Researcher: What surface does this antibody Fv cover?

Modeller: A loop-rich face of a discoidin domain-containing protein from a Magnetococcales bacterium, with hydrophobic side chains, glutamates and an arginine cluster. Every structure and outcome here is computed, not measured.

Researcher: The target is: MLPHRYWRIHITQSTFGATMQVCLYEVEMRGTIGGPDQCDGGVASASHRNDRAYRLFDNNPSEYWINGGPSEDSWFQYDFGAGHDVIVAEIKMLPRGWEESPEDFVLQWSDDGTHFTTVASWSGINDWIGGLEKLFVVPDPPPPPTPPPTTPPWQFRCSGGRVLWRGNPLPNGR

The starting Fv is: VH: EVQLVESGGGLVQPGGSLRLSCAASGFTISDTPMHWVRQAPGKGLEWVGWIYTRKGRTDYADSVKGRFTISADTSKNTAYLQMNSLRAEDTAVYYCARHQGGSPSIGYWGQGTLVTVSS VL: DIQMTQSPSSLSASVGDRVTITCRASQDIDDELAWYQQKPGKAPKLLIYSASILESGVPSRFSGSGSGTDFTLTISSLQPEDFATYYCQQSNFSSRTFGQGTKVEIK

In silico complex, binder last:
Amino acid sequence: MLPHRYWRIHITQSTFGATMQVCLYEVEMRGTIGGPDQCDGGVASASHRNDRAYRLFDNNPSEYWINGGPSEDSWFQYDFGAGHDVIVAEIKMLPRGWEESPEDFVLQWSDDGTHFTTVASWSGINDWIGGLEKLFVVPDPPPPPTPPPTTPPWQFRCSGGRVLWRGNPLPNGR
Amino acid sequence: EVQLVESGGGLVQPGGSLRLSCAASGFTISDTPMHWVRQAPGKGLEWVGWIYTRKGRTDYADSVKGRFTISADTSKNTAYLQMNSLRAEDTAVYYCARHQGGSPSIGYWGQGTLVTVSS
Amino acid sequence: DIQMTQSPSSLSASVGDRVTITCRASQDIDDELAWYQQKPGKAPKLLIYSASILESGVPSRFSGSGSGTDFTLTISSLQPEDFATYYCQQSNFSSRTFGQGTKVEIK
């Protein structure tokens, strides 16, 4: 995982339908699984009701953000500020109820605030209970492939008891 | 164009039953909750209940819970209100209705159908 | 159950008057309040949702305000077509409760 400045949840459907609004009391963006919320000192914003986006990130579970628009094109995000990039490993969401909660959504990041890259997606989330948080673990990306070696390999004996050798005989399959 | 057309209203005796229909066009009823709202003659609006067919969920006003059932046939794009154990106070114009996009507020209404419960 | 109380129950006004109707919820509903207009023999018409957002096609003389428990519908300059009954409705709770209505009559 790499640190980034902007982290966004983009919603494509609520539990009440894609043309219906979406509602949450709180969101946390954690740098480690089970760790503390990192959303402090930055700027919350959203596609709809931006004047209330701060409610998602202020740790006040008695106030909610509701977008007042279709969920199919709704997003909210946190700008951690220049020089304050963070890793997001886990997302907490605190719902108001099963109605109007995120059903299909993605986690995205940006470094410029305008070009977003999706790193995780969730779909069919439909077992929300009002006042009970859900936690979403962000999967690690797969490692990049290792380039093949350019030096000549040492010899192996093959077949019947084959080992690719040297230093760490292996696996050579190379 | 969104249109909602109620039918099935009429005169019924107390304790009787009646089923109302709401034929929808211009949208698919499984995509959004469908509501029933009633209005007794000379009185205000009363929400009756809703159905969201995609999740198989319903909710009802306390005044009708246990007596009324909301259902739908998605192949006919039609919602239904089954009314049992009818009482005089159930006399009303019954509207089917749909949320407007992006809000739980009701933006589309049918013309209404009158149900009279009288002996 | 949430109770929605409108005031006044009725009023008489002249064309051009500023009209104010209030609605009070028995519990905090944030801004999840709608206003409807209904003329005799017709289905209700949505005017305002989320307390202050005008529905498409609604004239700008209509406005809504408030949050929490106290809400106001204002008609800045009453027109002949505005004589009707007005209802508020909360949508914070599943039960979608309406106010009892306010009848606006011609003086």

Modeller: Numbering is sequential along each chain. Binder residues are marked heavy or light; the rest are the target's.

Researcher: The first trial changes heavy glutamine 100 to leucine and heavy glycine 102 to glutamine. What happens?

Modeller: Heavy Gln100 has no steady contact, while the glycine makes backbone hydrogen bonds with Thr19 and Gly69. Predicted binding is far weaker, and no reliable pose emerges. The loop may need glycine to approach closely.

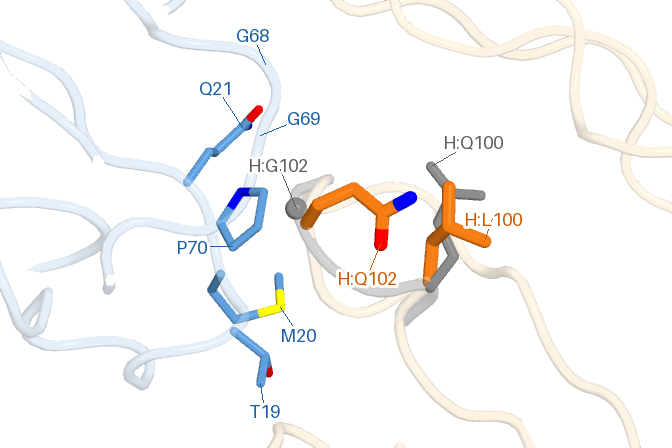
Heavy glutamine 100 to leucine and glycine 102 to glutamine, overlaid on the earlier pose near Thr19 and Gly69, with old side chains gray, new ones orange and target residues blue. Here and below, any dashes link polar atoms that lie close in one sampled model; the text follows the consensus of the predictions, so the two can differ.

Researcher: Heavy tyrosine 52 to tryptophan, with heavy serine 103 to arginine?

Modeller: The tyrosine lies against Phe16 and hydrogen-bonds to Gly17's backbone; the serine grazes Met20. This comes out far behind in the prediction, with no dependable placement. Either larger residue might crowd the interface.

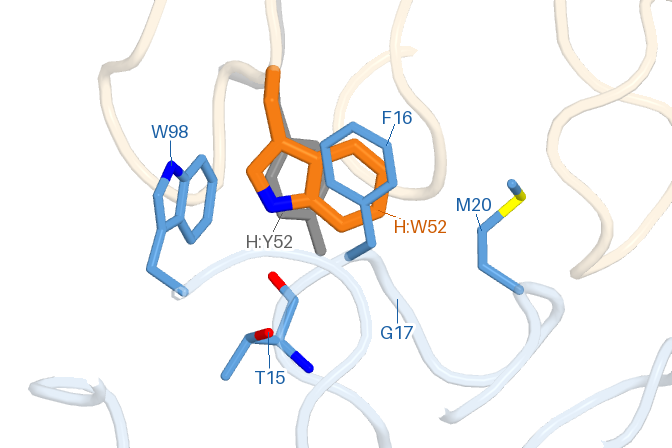
Heavy tyrosine 52 to tryptophan, overlaid on the earlier pose near Phe16 and Gly17.

Researcher: Heavy proline 33 to valine and light aspartate 30 to glutamate?

Modeller: The proline meets Phe16; the aspartate touches Tyr64 and salt-bridges Arg52 and Arg55. The modelled interaction gets much weaker, and the pose is uncertain. Charge is preserved, so shape probably matters.

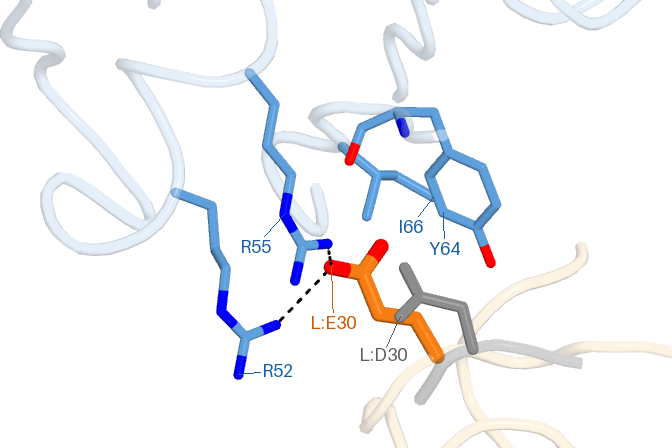
Light aspartate 30 to glutamate, near Arg52 and Arg55.

Researcher: What about heavy tryptophan 50 to valine and heavy arginine 54 to tyrosine?

Modeller: The tryptophan contacts Phe16 and Trp98; the arginine bonds to Gln13 and pairs with Glu103. The mutations are predicted to destabilize the complex greatly. No trustworthy pose remains, perhaps because aromatic bulk and a complementary charge go together.

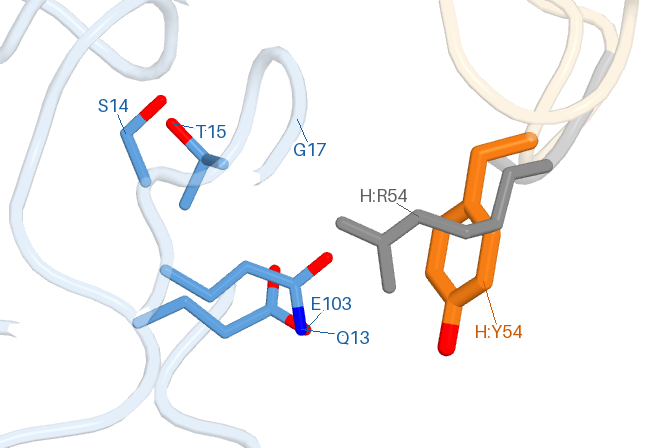
Heavy arginine 54 to tyrosine, overlaid on the earlier pose near Gln13 and Glu103.

Researcher: Heavy glycine 101 to aspartate and heavy proline 104 to tyrosine?

Modeller: The glycine brushes Thr19, and the proline rests on Gln21. Predicted binding is stronger, making this the incumbent, the design later mutations build on. The aspartate settles against Thr19, and the tyrosine reaches Phe16 and Glu100, plausibly filling more of the interface.

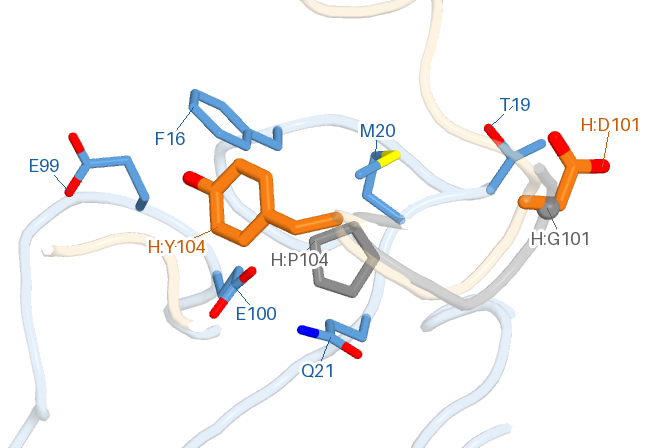
Heavy glycine 101 to aspartate and proline 104 to tyrosine, near Phe16, Thr19 and Glu100.

Researcher: Heavy glutamine 100 to arginine and heavy serine 103 to asparagine?

Modeller: Both old residues skim Met20, the serine also Gln21. The variant comes out ahead in the prediction and becomes the incumbent. Its contacts here stay marginal and do not explain the gain.

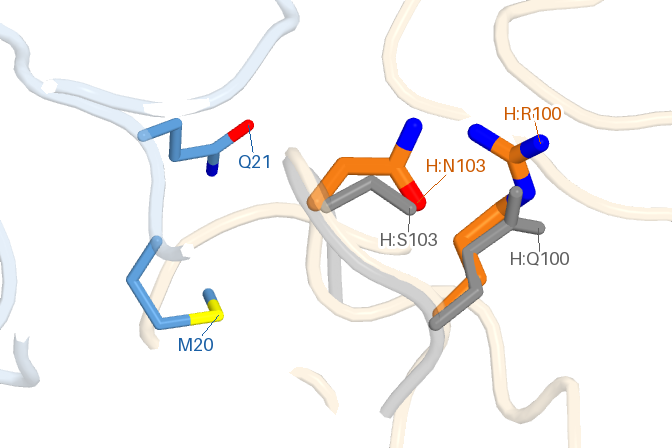
Heavy glutamine 100 to arginine and serine 103 to asparagine, near Met20 and Gln21.

Researcher: Heavy tyrosine 52 to threonine, with light aspartate 31 to glycine?

Modeller: The tyrosine now touches Phe16 and Trp98 and bonds to target backbone; the aspartate pairs with Arg49 and Arg52. This is expected to be a weaker binder. Threonine keeps the packing, but the backbone bonds and both salt bridges disappear, a likely cost.

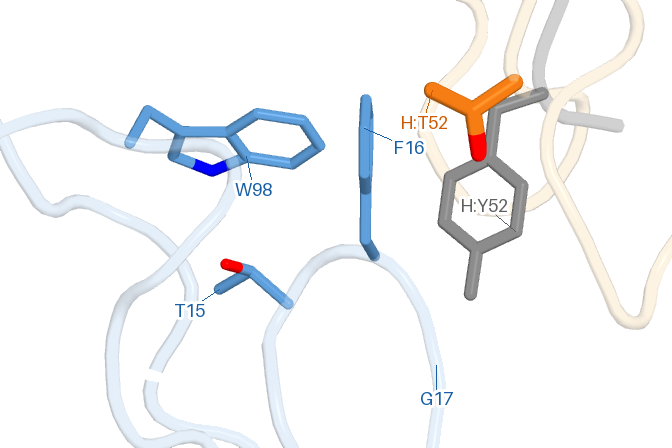
Heavy tyrosine 52 to threonine, near Phe16 and Trp98.

Researcher: Heavy histidine 99 to valine and heavy tyrosine 104 to isoleucine?

Modeller: Both rings contact Met20, and the tyrosine also meets Phe16 and Glu100. Predicted binding is far weaker, without a credible pose. Smaller, branched side chains may cover this patch poorly.

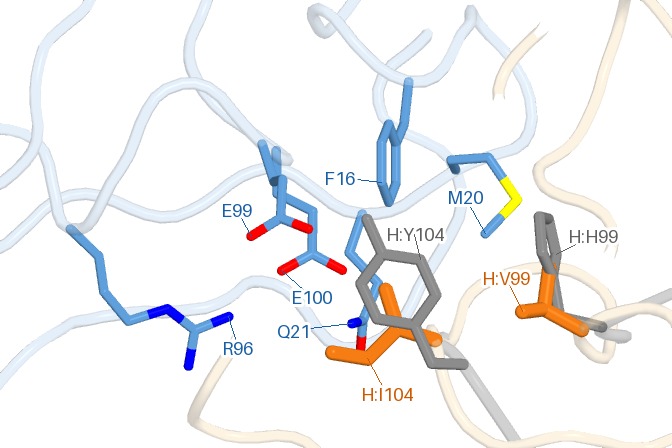
Heavy histidine 99 to valine and tyrosine 104 to isoleucine, near Phe16 and Met20.

Researcher: Heavy tyrosine 52 to alanine and light aspartate 31 to isoleucine?

Modeller: Again, the old residues hold the Phe16 loop and the Arg49 and Arg52 pair. The modelled interaction gets weaker. Alanine touches Phe16 and isoleucine Arg49, but nonpolar contact apparently cannot replace what is lost.

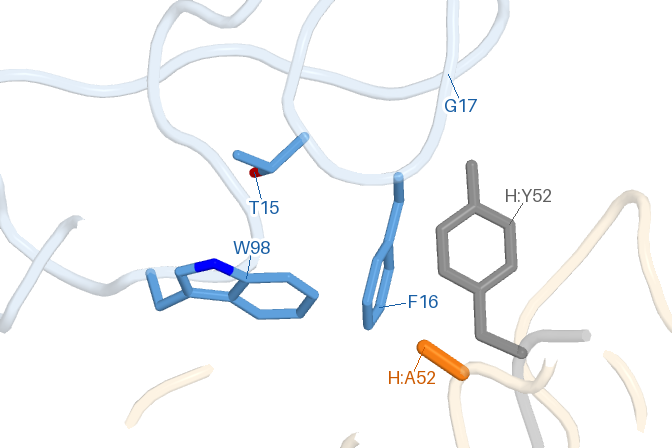
Heavy tyrosine 52 to alanine, near Phe16 and Gly17.

Researcher: How about heavy glycine 102 to arginine and light asparagine 92 to isoleucine?

Modeller: The glycine bonds to Thr19 and Gly69; the asparagine just reaches Arg96. This falls behind in the prediction. Arginine lies against Gly69 and Pro70, and isoleucine engages Tyr64 and Arg96. The glycine's backbone bonds and heavy Arg54's salt bridge vanish, possibly outweighing those additions.

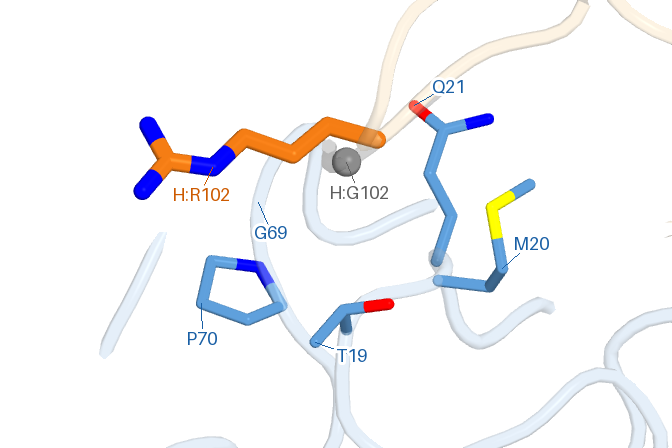
Heavy glycine 102 to arginine, near Thr19, Gly69 and Pro70.

Researcher: Heavy glycine 102 to serine, with light aspartate 31 to glutamine?

Modeller: The old residues supply those same backbone bonds and the bridges to Arg49 and Arg52. The pair is predicted to destabilize the complex. Serine makes only glancing contacts, and glutamine hydrogen-bonds to Arg49, suggesting that polarity alone is insufficient at one or both positions.

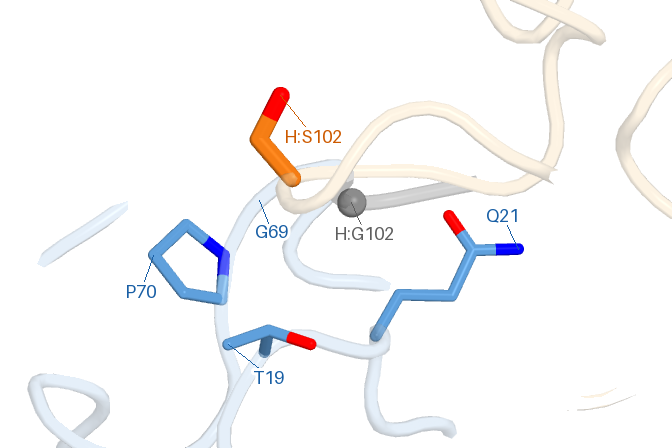
Heavy glycine 102 to serine, near Thr19 and Gly69.

Researcher: Heavy arginine 54 to aspartate and heavy arginine 57 to asparagine?

Modeller: The first bonds to Gln13, Thr15 and Glu103; the second leans on Trp98. Predicted binding is weaker. Asparagine still meets Trp98, but aspartate finds no steady partner, perhaps repelled by Glu103.

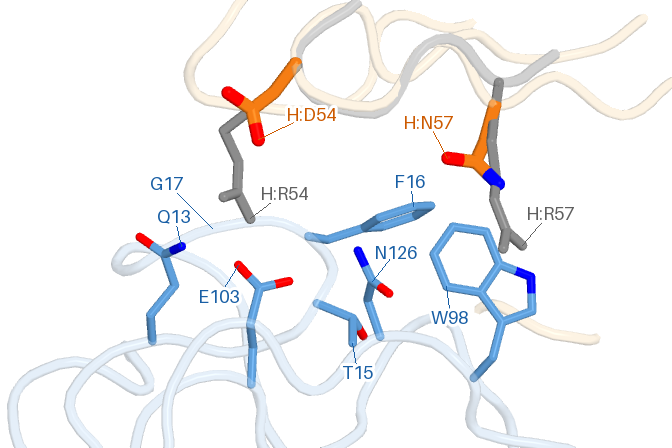
Heavy arginine 54 to aspartate and arginine 57 to asparagine, near Glu103 and Trp98.

Researcher: Heavy lysine 55 to histidine and light asparagine 92 to lysine?

Modeller: Heavy Lys55 touches Trp98 and Asn126 and salt-bridges Glu103; the asparagine grazes Arg96. The modelled interaction gets stronger, and both mutations carry forward. Histidine keeps the packing and hydrogen-bonds to Glu103 and Asn126, the new lysine meets Tyr64, and light Arg96 pairs with Glu99. Either chain could supply the gain.

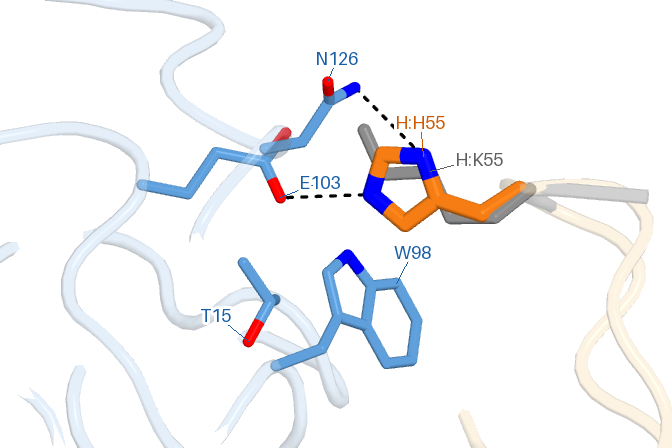
Heavy lysine 55 to histidine, near Trp98, Glu103 and Asn126.

Researcher: Heavy tryptophan 50 to phenylalanine and light aspartate 30 to tyrosine?

Modeller: The tryptophan contacts Phe16; the aspartate bridges Arg52 and Arg55. The result is expected to be a weaker binder. Phenylalanine retains Phe16, while tyrosine meets Arg52, Tyr64 and Ile66 but forfeits both salt bridges, probably a poor trade.

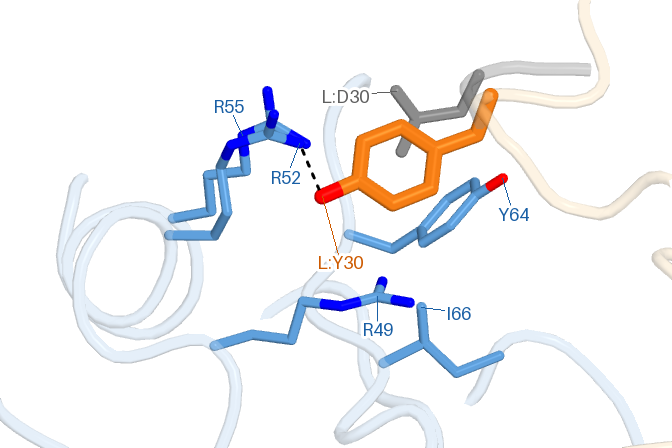
Light aspartate 30 to tyrosine, near Arg52, Arg55 and Tyr64.

Researcher: Heavy tyrosine 52 to phenylalanine and heavy tyrosine 104 to leucine?

Modeller: Both touch Phe16; the first also bonds to Gly17, and the second meets Met20. Predicted binding is about unchanged, so the incumbent stays. Both replacements still contact Phe16, suggesting that packing matters more than the hydroxyls.

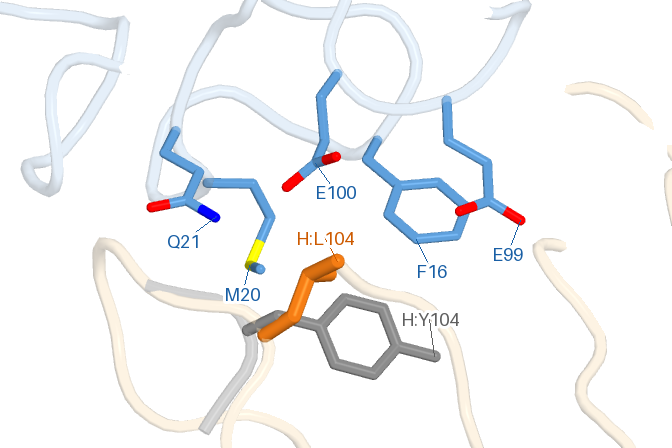
Heavy tyrosine 104 to leucine, near Phe16, Met20 and Glu100.

Researcher: Heavy threonine 32 to histidine and heavy histidine 99 to tyrosine?

Modeller: The threonine has no steady partner, and heavy His99 rests on Met20. This comes out ahead in the prediction and becomes the incumbent. Heavy His32 only brushes Thr19, while the tyrosine spans Phe16 and Met20. Broader hydrophobic cover may help, as may new backbone bonds from heavy Tyr52 and heavy Arg54.

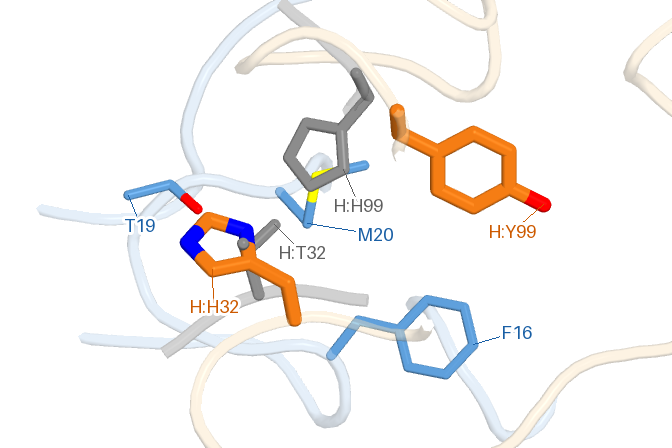
Heavy threonine 32 to histidine and histidine 99 to tyrosine, near Phe16, Thr19 and Met20.

Researcher: Heavy tyrosine 52 to phenylalanine, with light serine 91 to threonine?

Modeller: The tyrosine sits against Phe16 and bonds to the Thr15 and Phe16 backbone; the serine skims Arg96. The prediction is roughly level, leaving the incumbent in place. Threonine has no steady contact and phenylalanine keeps the packing, so the tyrosine's hydroxyl again looks dispensable.

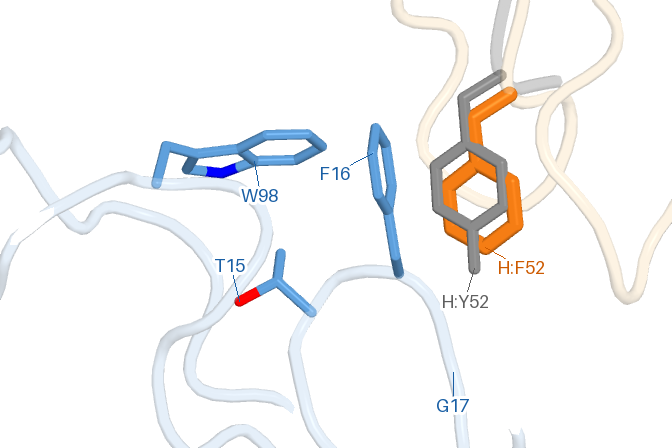
Heavy tyrosine 52 to phenylalanine, near Thr15 and Phe16.

Researcher: Which design is best overall?

Modeller: The incumbent, expected to be a far stronger binder than the start. Its heavy chain gains His32, His55, Tyr99, Arg100, Asp101, Asn103 and Tyr104, and its light chain Lys92: VH: EVQLVESGGGLVQPGGSLRLSCAASGFTISDHPMHWVRQAPGKGLEWVGWIYTRHGRTDYADSVKGRFTISADTSKNTAYLQMNSLRAEDTAVYYCARYRDGNYSIGYWGQGTLVTVSS VL: DIQMTQSPSSLSASVGDRVTITCRASQDIDDELAWYQQKPGKAPKLLIYSASILESGVPSRFSGSGSGTDFTLTISSLQPEDFATYYCQQSKFSSRTFGQGTKVEIK

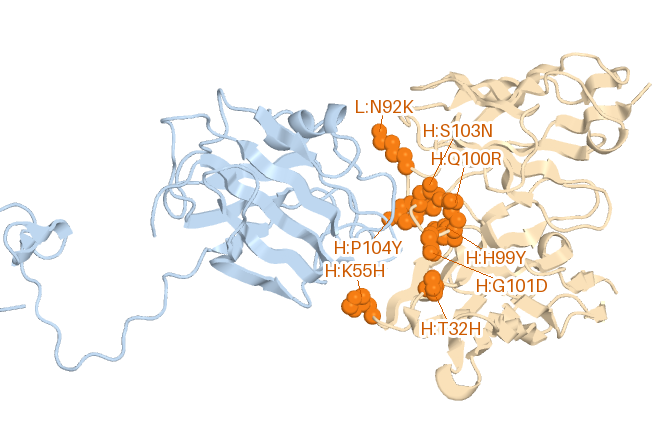
The final complex, target pale blue and binder pale orange, with side chains that differ from the start as orange spheres.

Researcher: So what does this target want?

Modeller: The mutations come in pairs, so individual preferences are inferences. The predictions favor hydrophobic cover over Phe16 and Met20, from heavy Pro33, heavy Trp50 and tyrosines at heavy 52, 99 and 104. Phenylalanine at heavy 52 and leucine at heavy 104 appear tolerated.

Around that patch, they favor complementary polar groups: heavy Arg54 and heavy His55 at Glu103, light Arg96 at Glu99, light Glu32 at the target's Arg96, and aspartates at light 30 and 31 facing the arginine cluster. They argue against replacing those aspartates, reversing the charge at heavy 54, shrinking or enlarging the ring at heavy 52, or adding a side chain to heavy Gly102, whose backbone meets Thr19.